The residue to look at first is a tryptophan on one of the target's helices. It is a broad, flat, greasy surface amid a good deal of negative charge, and much of the binder gathers around it. The target is a bacterial RusA family crossover junction endodeoxyribonuclease, an enzyme family that cuts four-way DNA junctions. The binder is a nanobody.

Everything here about structure or binding is computed; none of it has been measured at the bench.

Target sequence: MSKQIKLIIPMRVFPKPRPRQGKYGNFYTPRDEREDNLEGYFWQFCTENKLKLIDYCINLQCKFYVKGKAGMDLDNAAKSIWDCGKGILWKNDNQIKKSSEEFIEYSEKDKIEIIIKEIADAKNKIR
Starting nanobody sequence: DVQLVESGGGLVQPGGSLRLSCAASESLSSMFYVAWYRQGPGEQRELVAVIFNDGTTYYADSVKGRFTISRDNAKNMVYLLMSNLRPEDTAVYYCNRGKNGPWGQGTQVTVSS

The two are predicted to dock like this:
Amino acid sequence: MSKQIKLIIPMRVFPKPRPRQGKYGNFYTPRDEREDNLEGYFWQFCTENKLKLIDYCINLQCKFYVKGKAGMDLDNAAKSIWDCGKGILWKNDNQIKKSSEEFIEYSEKDKIEIIIKEIADAKNKIR
Amino acid sequence: DVQLVESGGGLVQPGGSLRLSCAASESLSSMFYVAWYRQGPGEQRELVAVIFNDGTTYYADSVKGRFTISRDNAKNMVYLLMSNLRPEDTAVYYCNRGKNGPWGQGTQVTVSS
């Protein structure tokens, strides 16, 4: 059975924070409040819709509505969605078998539109 | 950098209760949510419960009806009241304002007869 889930998040998309090198040569990614907020919106969506963690394969479609120009690379913006969604919306990124993303610039307001569509698992087909 | 420190774990018999505490170094009202996670032996860390800044909550199915998350903004504390504990609830419990690190030391809960 094919399933579709749609989220509208009232915030500006942001690029995945860059890894930084610590004093002793180790790498870490700084905590970013925008990641915490996006995660919060995802949890709220799950609560409101009684959505269980997705464990089937998905097509992940994102539209990033931004005022003015985006000012960031599209792949870095998409990475923020992938990283924040893992463990909240879907279990593991290997479930994402198709993806698409785009900026919609010069929008009236900033928002993130996410559509998650179920993909039939080829391994479950009769052969 | 906000610090969240877990406490209140211990050894308890099946059917027992424990209350875990999560002490924050900064105001809870500035955090969109705080969540409890747990990691059992040889398992991946999994979500247990979430409390949002507006007081609404979310629970994993495995703990729904048995665990209660709550917050006290005046004390900067988040609590997890665990009732009717089962051996499968045995884990190190962590609180965090996000789903990624850094993580605290956690607090061990062991449910054993």
């Amino acid at each position: 059975m094919s399933k579709q889930i749609k989220l509208i998040i009232p915030m500006r998309v942001f690029p995945k924070p860059r890894p930084r090198q610590g004093k002793y040569g180790n790498f870490y990614t700084p905590r970013d409040e925008r990641e915490d907020n996006l995660e919060g919106y995802f949890w709220q969506f799950c609560t409101e819709n009684k959505l269980k963690l997705i464990d089937y394969c998905i097509n992940l479609q994102c539209k990033f509505y931004v005022k003015g120009k985006a000012g960031m690379d599209l792949d870095n913006a998409a990475k923020s969605i992938w990283d924040c969604g893992k463990g909240i919306l879907w279990k593991n990124d290997n479930q994402i078998k198709k993806s698409s993303e785009e900026f919609i610039e010069y929008s009236e307001k900033d928002k993130i539109e996410i559509i998650i569509k179920e993909i039939a698992d080829a391994k479950n087909k009769i052969r | 950098d906000v610090q969240l420190v877990e406490s209140g774990g211990g050894l308890v018999q099946p059917g027992g209760s424990l209350r875990l505490s999560c002490a924050a170094s900064e105001s809870l009202s500035s955090m969109f949510y705080v969540a409890w996670y747990r990691q059992g032996p040889g398992e991946q860390r999994e979500l247990v419960a979430v409390i949002f800044n507006d007081g609404t909550t979310y629970y994993a199915d495995s703990v729904k009806g048995r665990f209660t998350i709550s917050r006290d903004n005046a004390k900067n504390m988040v609590y997890l009241l665990m009732s009717n504990l089962r051996p499968e609830d045995t884990a190190v419990y962590y609180c965090n304002r996000g789903k990624n690190g850094p993580w605290g030391q956690g607090t061990q809960v062991t449910v054993s007869s």

Numbering simply runs along each chain as shown, so it won't match the usual antibody schemes. The tryptophan is target Trp43. In the starting model, binder Leu47, Val50, Phe52, Tyr58 and Tyr33 all lie against it. Phe32 covers the neighboring stretch of target Asn37, Gly40, Tyr41 and Gln44. On the other side, the CDR3 loop brings Arg97 and Lys99 to the acidic residues, with Arg97 pairing with target Asp36. Binder Asp61 pairs with target Lys52.

Each variant below is compared with the parent sequence, meaning the best design up to that point.

### Variant 1: N100R

In this model, N100R renders the binder no more or less sticky toward the target, so the parent sequence stays. Asn100, in CDR3, has only marginal contact with target Arg31 and Glu39. Arg100 reaches further, lying against Glu35 and forming salt bridges with Glu35 and Glu39. It also ends up near Lys16, another positive charge, and that repulsion may offset the gain.

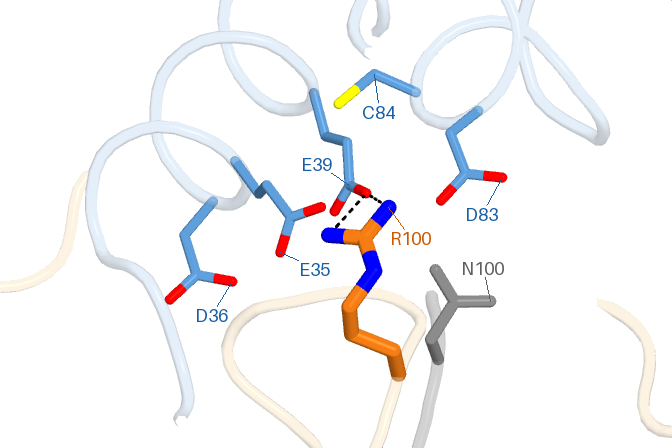
Close-up of N100R, with the old side chain in gray, the new one in orange and target residues including Glu35, Asp36 and Glu39 in blue. Dashes in these pictures mark polar contacts in a single prediction; the text counts only contacts that most of the models share.

### Variant 2: G98R + G101Y

Relative to the parent sequence, G98R + G101Y probably binds worse, and it is dropped. Both glycines are in CDR3, with slight contact to target Arg31; Gly98 also skirts Asp36 and Glu39. The model can't place either new side chain reliably. Swapping two small, flexible residues for bulky ones may disturb the loop, but the pair can't say which change matters more.

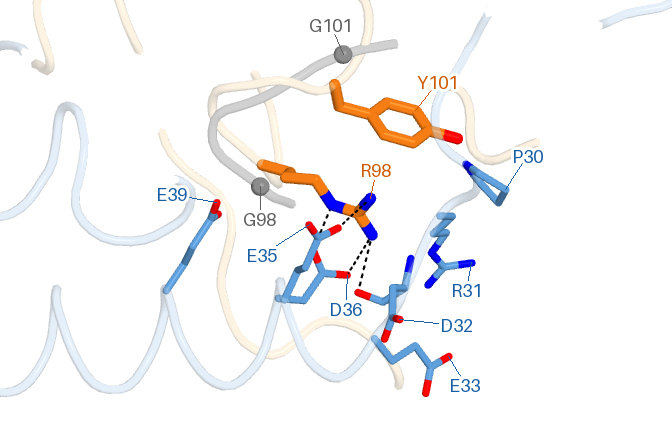
Close-up of G98R + G101Y beside target Arg31, Asp36 and Glu39.

### Variant 3: F32L + K99I

Modelled the F32L + K99I variant; predicted verdict detrimental, and the parent sequence stays. Phe32 (CDR1) covers target Asn37, Gly40, Tyr41 and Gln44. Lys99 (CDR3) uses its side chain to hydrogen-bond the backbone of target Asp83 and Lys86, while its own backbone bonds to Glu39. Neither replacement gets a dependable position. Isoleucine has no polar group to replace those side-chain bonds, which probably hurts, though F32L may share the blame.

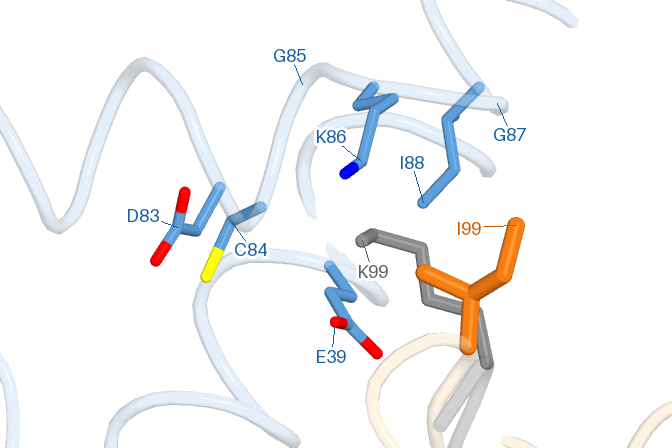
Close-up of K99I, with target Glu39, Asp83, Lys86 and Ile88 among the residues drawn.

### Variant 4: F32G + G98R

Here F32G + G98R lowers predicted binding, so it isn't carried forward. Position 32 goes from a large aromatic ring to no side chain at all, so nothing is left there to cover target Gly40 and Tyr41. At position 98, arginine replaces a glycine that only grazes the target. The modelled placement is unreliable for both. Losing the ring is a plausible cause, but the two changes aren't separated.

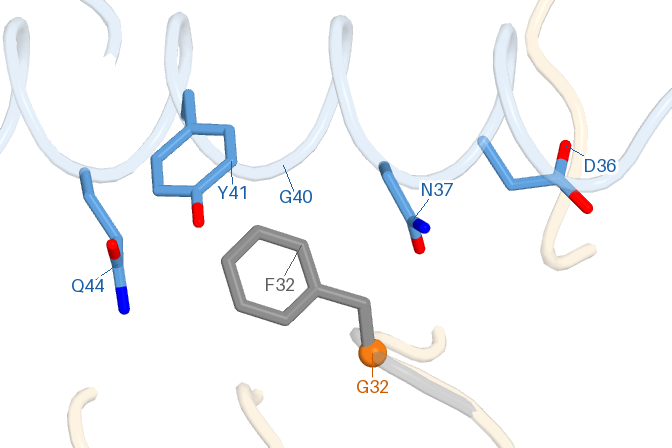
Close-up of F32G, laid onto the earlier design's pose, with target Asn37, Gly40, Tyr41 and Gln44.

### Variant 5: G101R + P102V

Once G101R + P102V is made, the interaction with the target is predicted to be strengthened, and this becomes the new parent sequence. Gly101 and Pro102 both have only slight contact with target Arg31. Arg101 now lies against Asp36 and forms a salt bridge with it, despite sitting near the like-charged Arg31. Val102 has no lasting contact. Nearby, Asn100 gains a hydrogen bond to Glu35, while Asn96 loses its bond to Arg31 and Arg97 no longer rests against Arg31. The new charge pairing is a likely contributor, but P102V isn't tested alone.

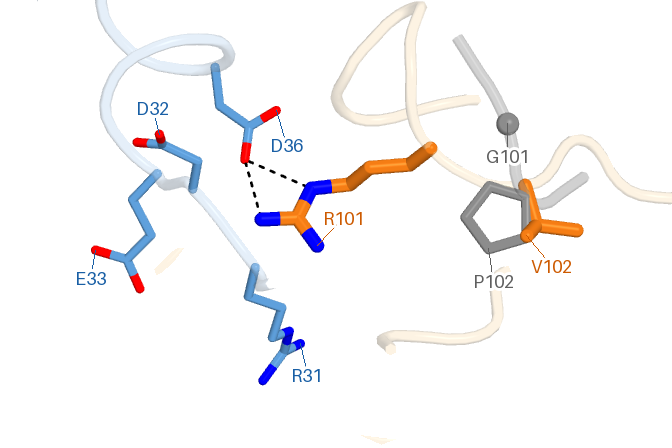
Close-up of G101R + P102V, with target Arg31, Asp32, Glu33 and Asp36.

### Variant 6: V50W

In this model, V50W renders the binder far less sticky toward the target, and the parent sequence stays. Val50, in CDR2, is a compact side chain against target Trp43. Its tryptophan replacement has no trustworthy placement. The likely problem is size: position 50 may not have room for such a large ring system.

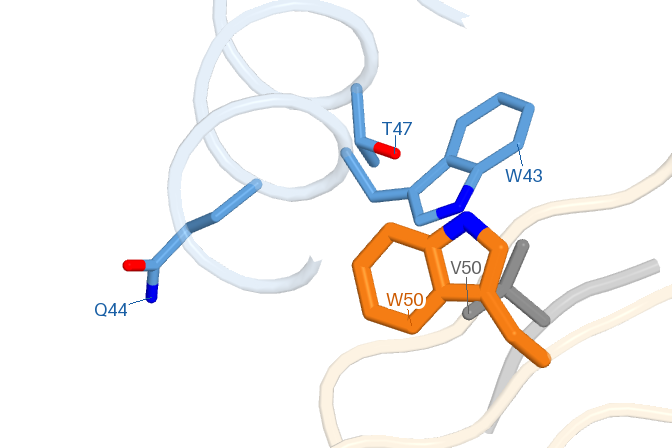
Close-up of V50W, with target Trp43, Gln44 and Thr47.

### Variant 7: F32L

Relative to the parent sequence, F32L probably binds much worse, so Phe32 stays. This is the change from variant 3, now on its own. Phe32 rests on target Asn37, Gly40, Tyr41 and Gln44; the leucine can't be placed with any certainty. Leucine is greasy too, but smaller and not aromatic, so it probably covers this patch less well.

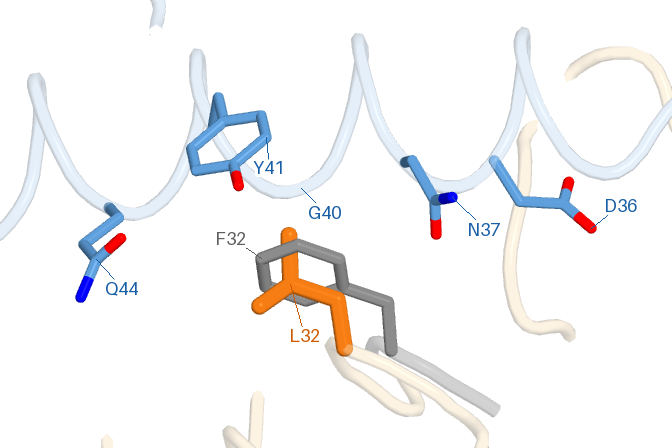
Close-up of F32L, with target Asn37, Gly40, Tyr41 and Gln44 among the residues drawn.

### Variant 8: E26Y + G98I

Modelled the E26Y + G98I variant; predicted verdict strongly detrimental, and it is dropped. Position 26 (CDR1) has no lasting target contact before or after. Ile98 gains a contact with target Trp43, but Tyr33 loses its hydrogen bond to Glu39 and its packing there, and Asp61 loses its salt bridge with Lys52. The bulkier residue at 98 may be displacing better contacts, though E26Y can't be ruled out as a contributor.

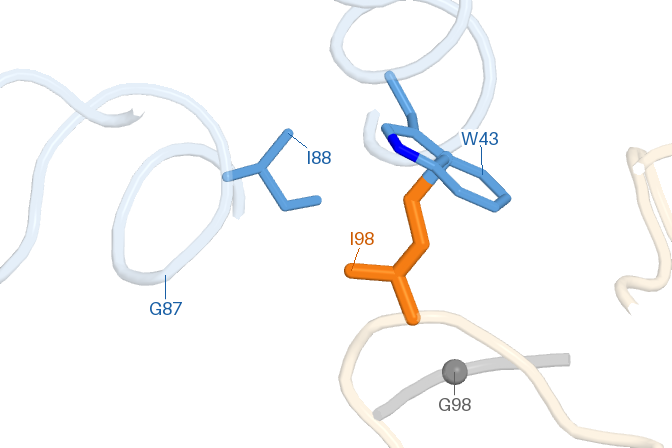
Close-up of G98I, with the old binder laid onto the new pose and target Trp43, Gly87 and Ile88 drawn.

### Variant 9: R101S

Here R101S greatly lowers predicted binding, so Arg101 stays. In the parent sequence, Arg101 lies against target Asp36 and forms a salt bridge with it. Serine is short and uncharged, so it can't make that pairing, and the model gives it no firm position. This supports a real role for Arg101, at least with Val102 beside it.

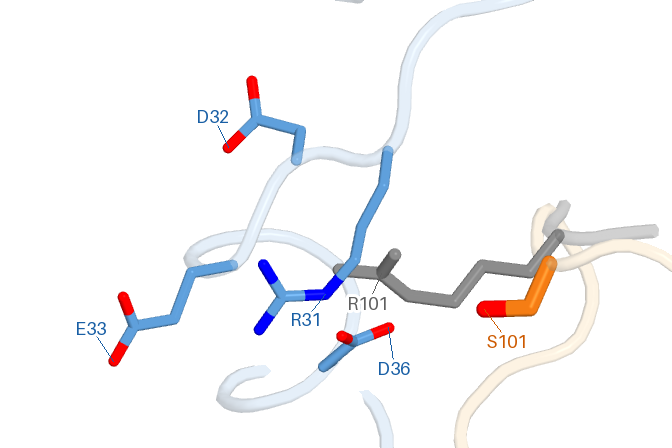
Close-up of R101S, with target Arg31, Asp32, Glu33 and Asp36.

### Variant 10: F52L + K99R

Once F52L + K99R is made, the interaction with the target is predicted to be greatly strengthened, and this is the new parent sequence. Leu52 (CDR2) touches the same target residues as Phe52 did, Trp43 and Gln44. Arg99 keeps the lysine's contacts, including the salt bridge with Glu39, and its side chain adds a hydrogen bond to the backbone of Cys84. Phe32 loses its contact with Gln44. These modest differences don't explain so large a gain, and the pair doesn't show which change earns it.

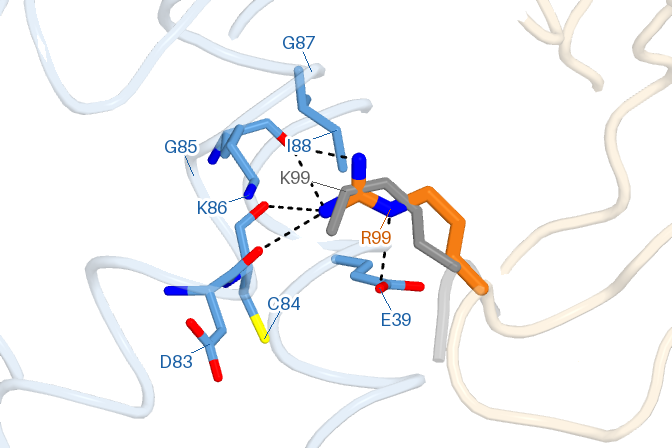
Close-up of K99R, with target Glu39, Asp83, Cys84 and Lys86 among the residues drawn.

### Variant 11: F32L + L52W

In this model, F32L + L52W renders the binder far less sticky toward the target, and the parent sequence stays. Phe32 currently covers target Asn37, Gly40 and Tyr41, while Leu52 sits on Trp43 and Gln44. Neither new side chain is placed reliably. One position loses an aromatic ring and the other gains a very large one; either could be upsetting the fit.

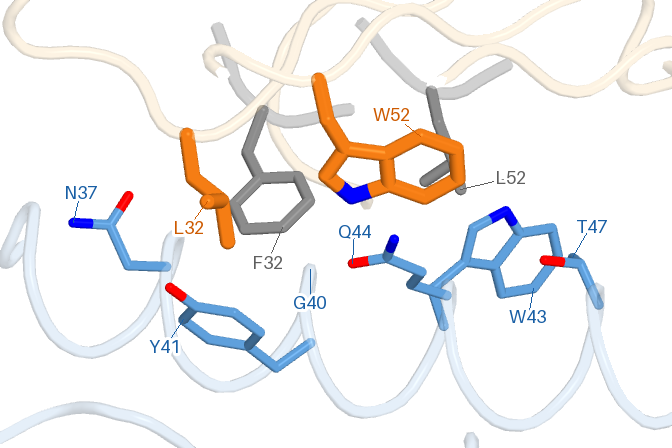
Close-up of F32L + L52W, with target Gly40, Tyr41, Trp43 and Gln44 among the residues drawn.

### Variant 12: Y58E + R99Y

Relative to the parent sequence, Y58E + R99Y probably binds much worse, and it goes no further. Tyr58 (CDR2) lies over target Trp43, Cys46 and Thr47, and its side chain hydrogen-bonds the backbone of Leu51. Arg99 pairs with Glu39 and bonds to the backbone of Asp83, Cys84 and Lys86. Neither replacement settles into a clear position. Glutamate puts a charge where an aromatic ring sat, and tyrosine removes a positive charge beside Glu39, so both changes look unfavorable.

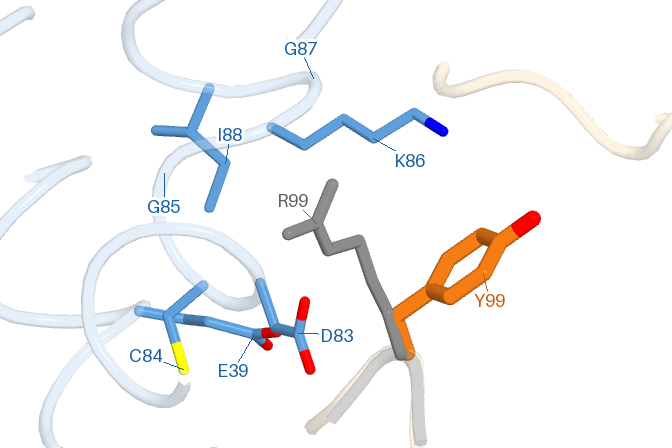
Close-up of R99Y, with target Glu39, Asp83, Cys84 and Lys86 among the residues drawn.

### Variant 13: Y58I + G98R

Modelled the Y58I + G98R variant; predicted verdict strongly detrimental, and the parent sequence stays. Ile58 still touches target Trp43 and Thr47 but loses Cys46 and the bond to Leu51. Arg98 forms a salt bridge with Glu39 and bonds to the backbone of Asp83 and Lys86. Meanwhile the whole binder shifts, and Arg99 loses its backbone bond to Glu39 and its side-chain bonds to the backbone of Cys84 and Lys86. Arg98 seems to take over contacts that Arg99 already supplied, rather than adding to them.

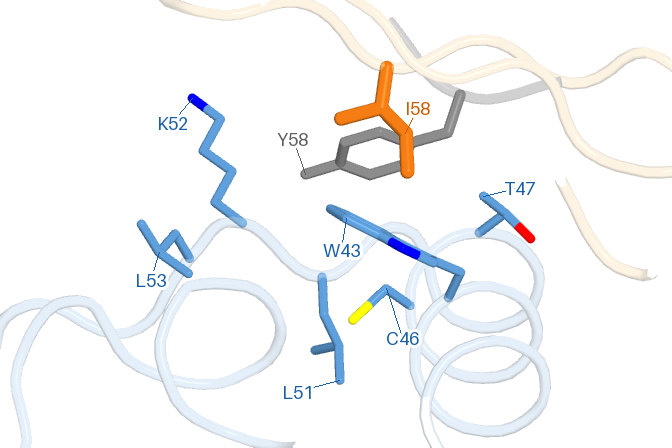
Close-up of Y58I, with target Trp43, Cys46, Thr47 and Leu51 among the residues drawn.

### Variant 14: Y33K

Here Y33K greatly lowers predicted binding, so Tyr33 is kept. Tyr33 (CDR1) hydrogen-bonds target Glu39 and lies against Glu39, Gly40 and Trp43. Lys33 replaces the hydrogen bond with a salt bridge and keeps Trp43, but loses Gly40. Elsewhere, Thr56 gains contact with Thr47, Tyr58 loses Cys46 and its bond to Leu51, and Asp61 loses its salt bridge with Lys52. One new charge pair apparently doesn't make up for the lost aromatic ring and the contacts that go with it.

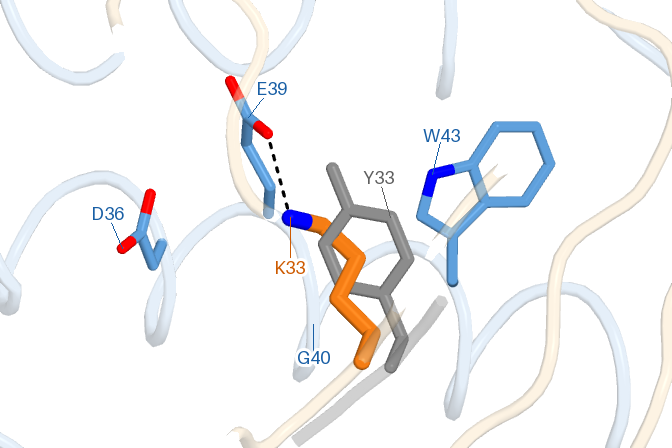
Close-up of Y33K, with target Asp36, Glu39, Gly40 and Trp43.

### Variant 15: V50F

Once V50F is made, the interaction with the target is predicted to be severely undermined, and the parent sequence stays. Phe50 still touches target Trp43, just as Val50 does. The losses are at Tyr58, which gives up Trp43, Cys46 and its bond to the backbone of Leu51. The larger ring probably crowds Tyr58 out of its place.

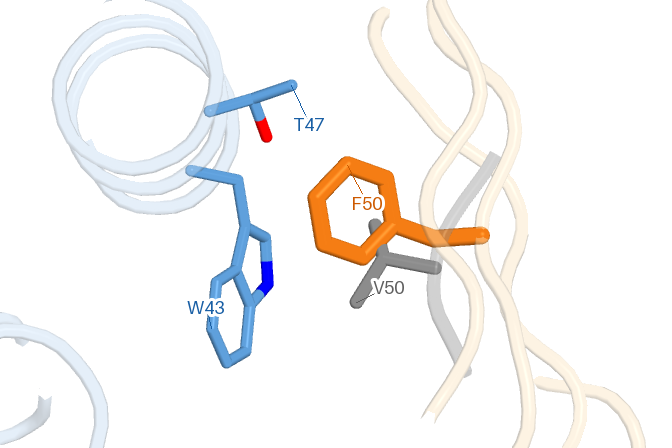
Close-up of V50F, with target Trp43 and Thr47.

### Variant 16: T56I + G98A

In this model, T56I + G98A renders the binder far less sticky toward the target, and it is set aside. Ile56 (CDR2) gains firmer contact with target Thr47, and Ala98 keeps the same slight contact with Asp36 and Glu39 that glycine had. But Tyr58 loses Cys46 and its bond to Leu51, and Arg99 loses its backbone bond to Glu39. Even small additions of bulk may shift these neighbors, though the pair doesn't reveal which one is responsible.

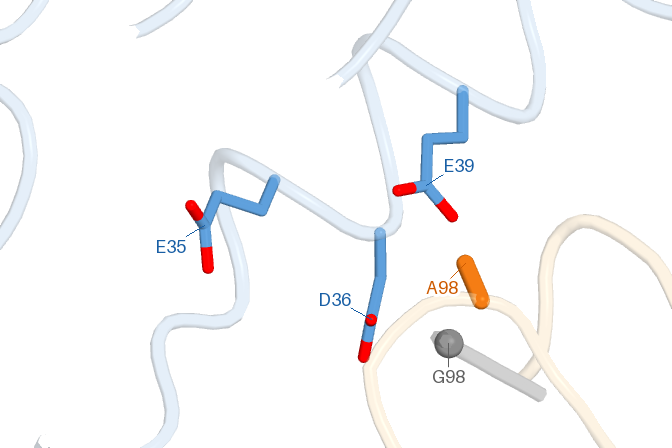
Close-up of G98A, with target Glu35, Asp36 and Glu39.

### Variant 17: L52R + Y58F

Relative to the parent sequence, L52R + Y58F probably binds much worse, so neither change is kept. Arg52 leaves target Trp43 for Tyr41 and a hydrogen bond to Gln44. Phe58, which has no hydroxyl to bond Leu51, moves to Gln44 and Glu48. The binder shifts as a whole: Phe32 trades Gly40 and Tyr41 for Glu33, Tyr33 loses its bond to Glu39, and binder Tyr37 moves onto Trp43. Swapping greasy Leu52 for a charged residue may weaken the grip on Trp43, but the two effects are entangled.

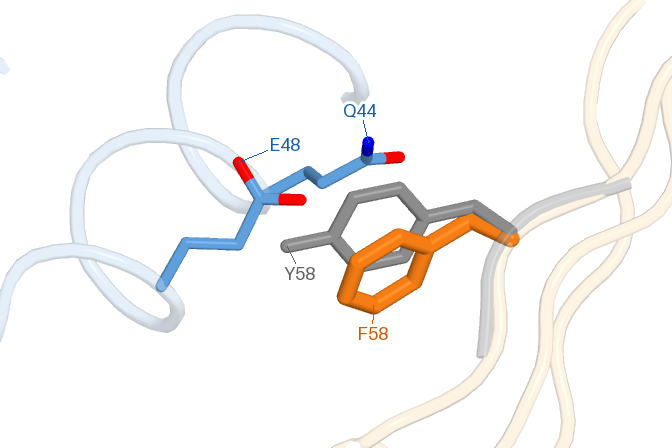
Close-up of Y58F, with the old binder laid onto the new pose and target Gln44 and Glu48 drawn.

### Variant 18: R99K

Modelled the R99K variant; predicted verdict beneficial, and this becomes the new parent sequence. It restores the starting design's lysine. Lys99 keeps the backbone bond to target Glu39 and the side-chain bonds to the backbone of Asp83, Cys84 and Lys86. It gains contact with Cys84 but no longer shows the salt bridge with Glu39. The contacts are too alike to explain the gain. It does suggest that F52L, rather than K99R, is the likelier source of the improvement in variant 10.

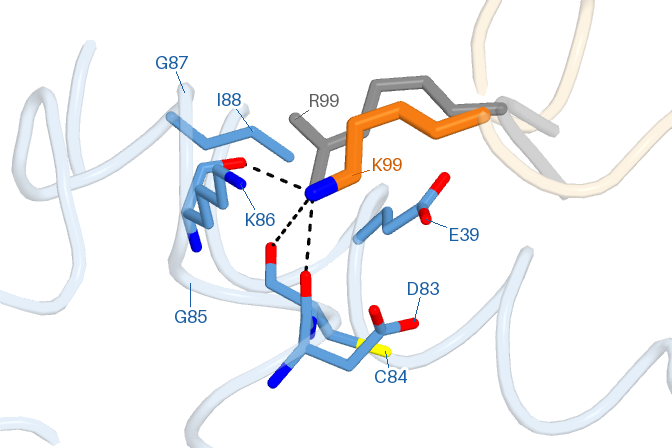
Close-up of R99K, with target Glu39, Asp83, Cys84 and Lys86 among the residues drawn.

### Variant 19: F32L

Here F32L greatly lowers predicted binding, so Phe32 stays. This time the leucine has a clear position: it keeps target Asn37 and Gly40 but loses Tyr41 and Gln44. That fits the idea that a smaller, non-aromatic side chain covers too little of this patch.

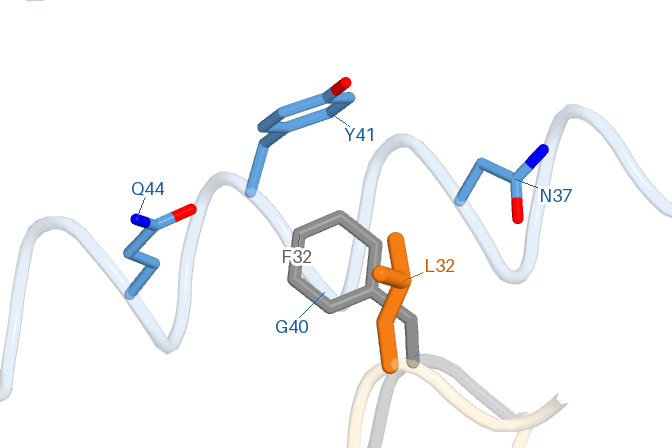
Close-up of F32L, with target Asn37, Gly40, Tyr41 and Gln44.

### Where the design ends up

The best design is the parent sequence from variant 18. It differs from the start by F52L, G101R and P102V, and is predicted to bind far better.

Final nanobody sequence: DVQLVESGGGLVQPGGSLRLSCAASESLSSMFYVAWYRQGPGEQRELVAVILNDGTTYYADSVKGRFTISRDNAKNMVYLLMSNLRPEDTAVYYCNRGKNRVWGQGTQVTVSS

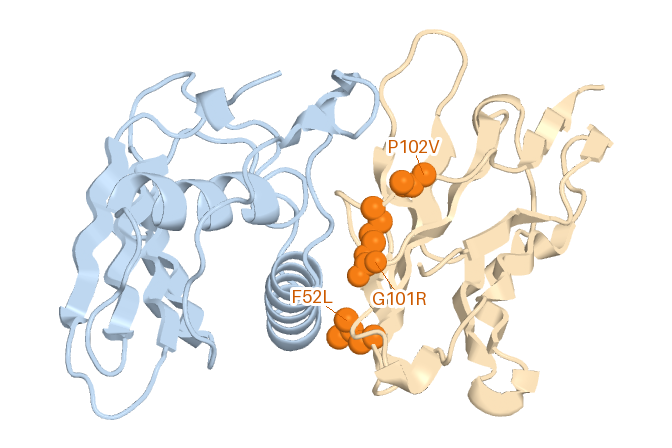
The whole final complex, with the target in pale blue, the binder in pale orange and the side chains that differ from the start as orange spheres.

### What this target wants from a binder

The predictions favor a snug, mostly greasy cluster around target Trp43. Position 50 should stay small: valine is favored, and both larger aromatics do much worse. At 52, leucine looks like a good fit, though its benefit is inferred from a paired change. Position 58 favors tyrosine, which combines a ring with a bond to the Leu51 backbone, but its replacements were only tried alongside other changes.

Next to that cluster, keep phenylalanine at 32 to cover Gly40 and Tyr41; leucine alone fails there twice. Keep tyrosine at 33, since lysine does much worse even with a salt bridge to Glu39.

The acidic side of the site favors well-placed positive charge. Arginine at 101 suits Asp36, and lysine at 99 suits the exposed backbone around Asp83 to Lys86, with a slimmer case over arginine. Extra positive charge isn't automatically useful: arginine at 100 changes nothing noticeable.

Finally, the predictions favor leaving Gly98 alone. Every variant that replaces it does worse, even with alanine, although each also carries a second change. The broader lesson is to check what a new contact displaces, because several variants gain one and still lose ground.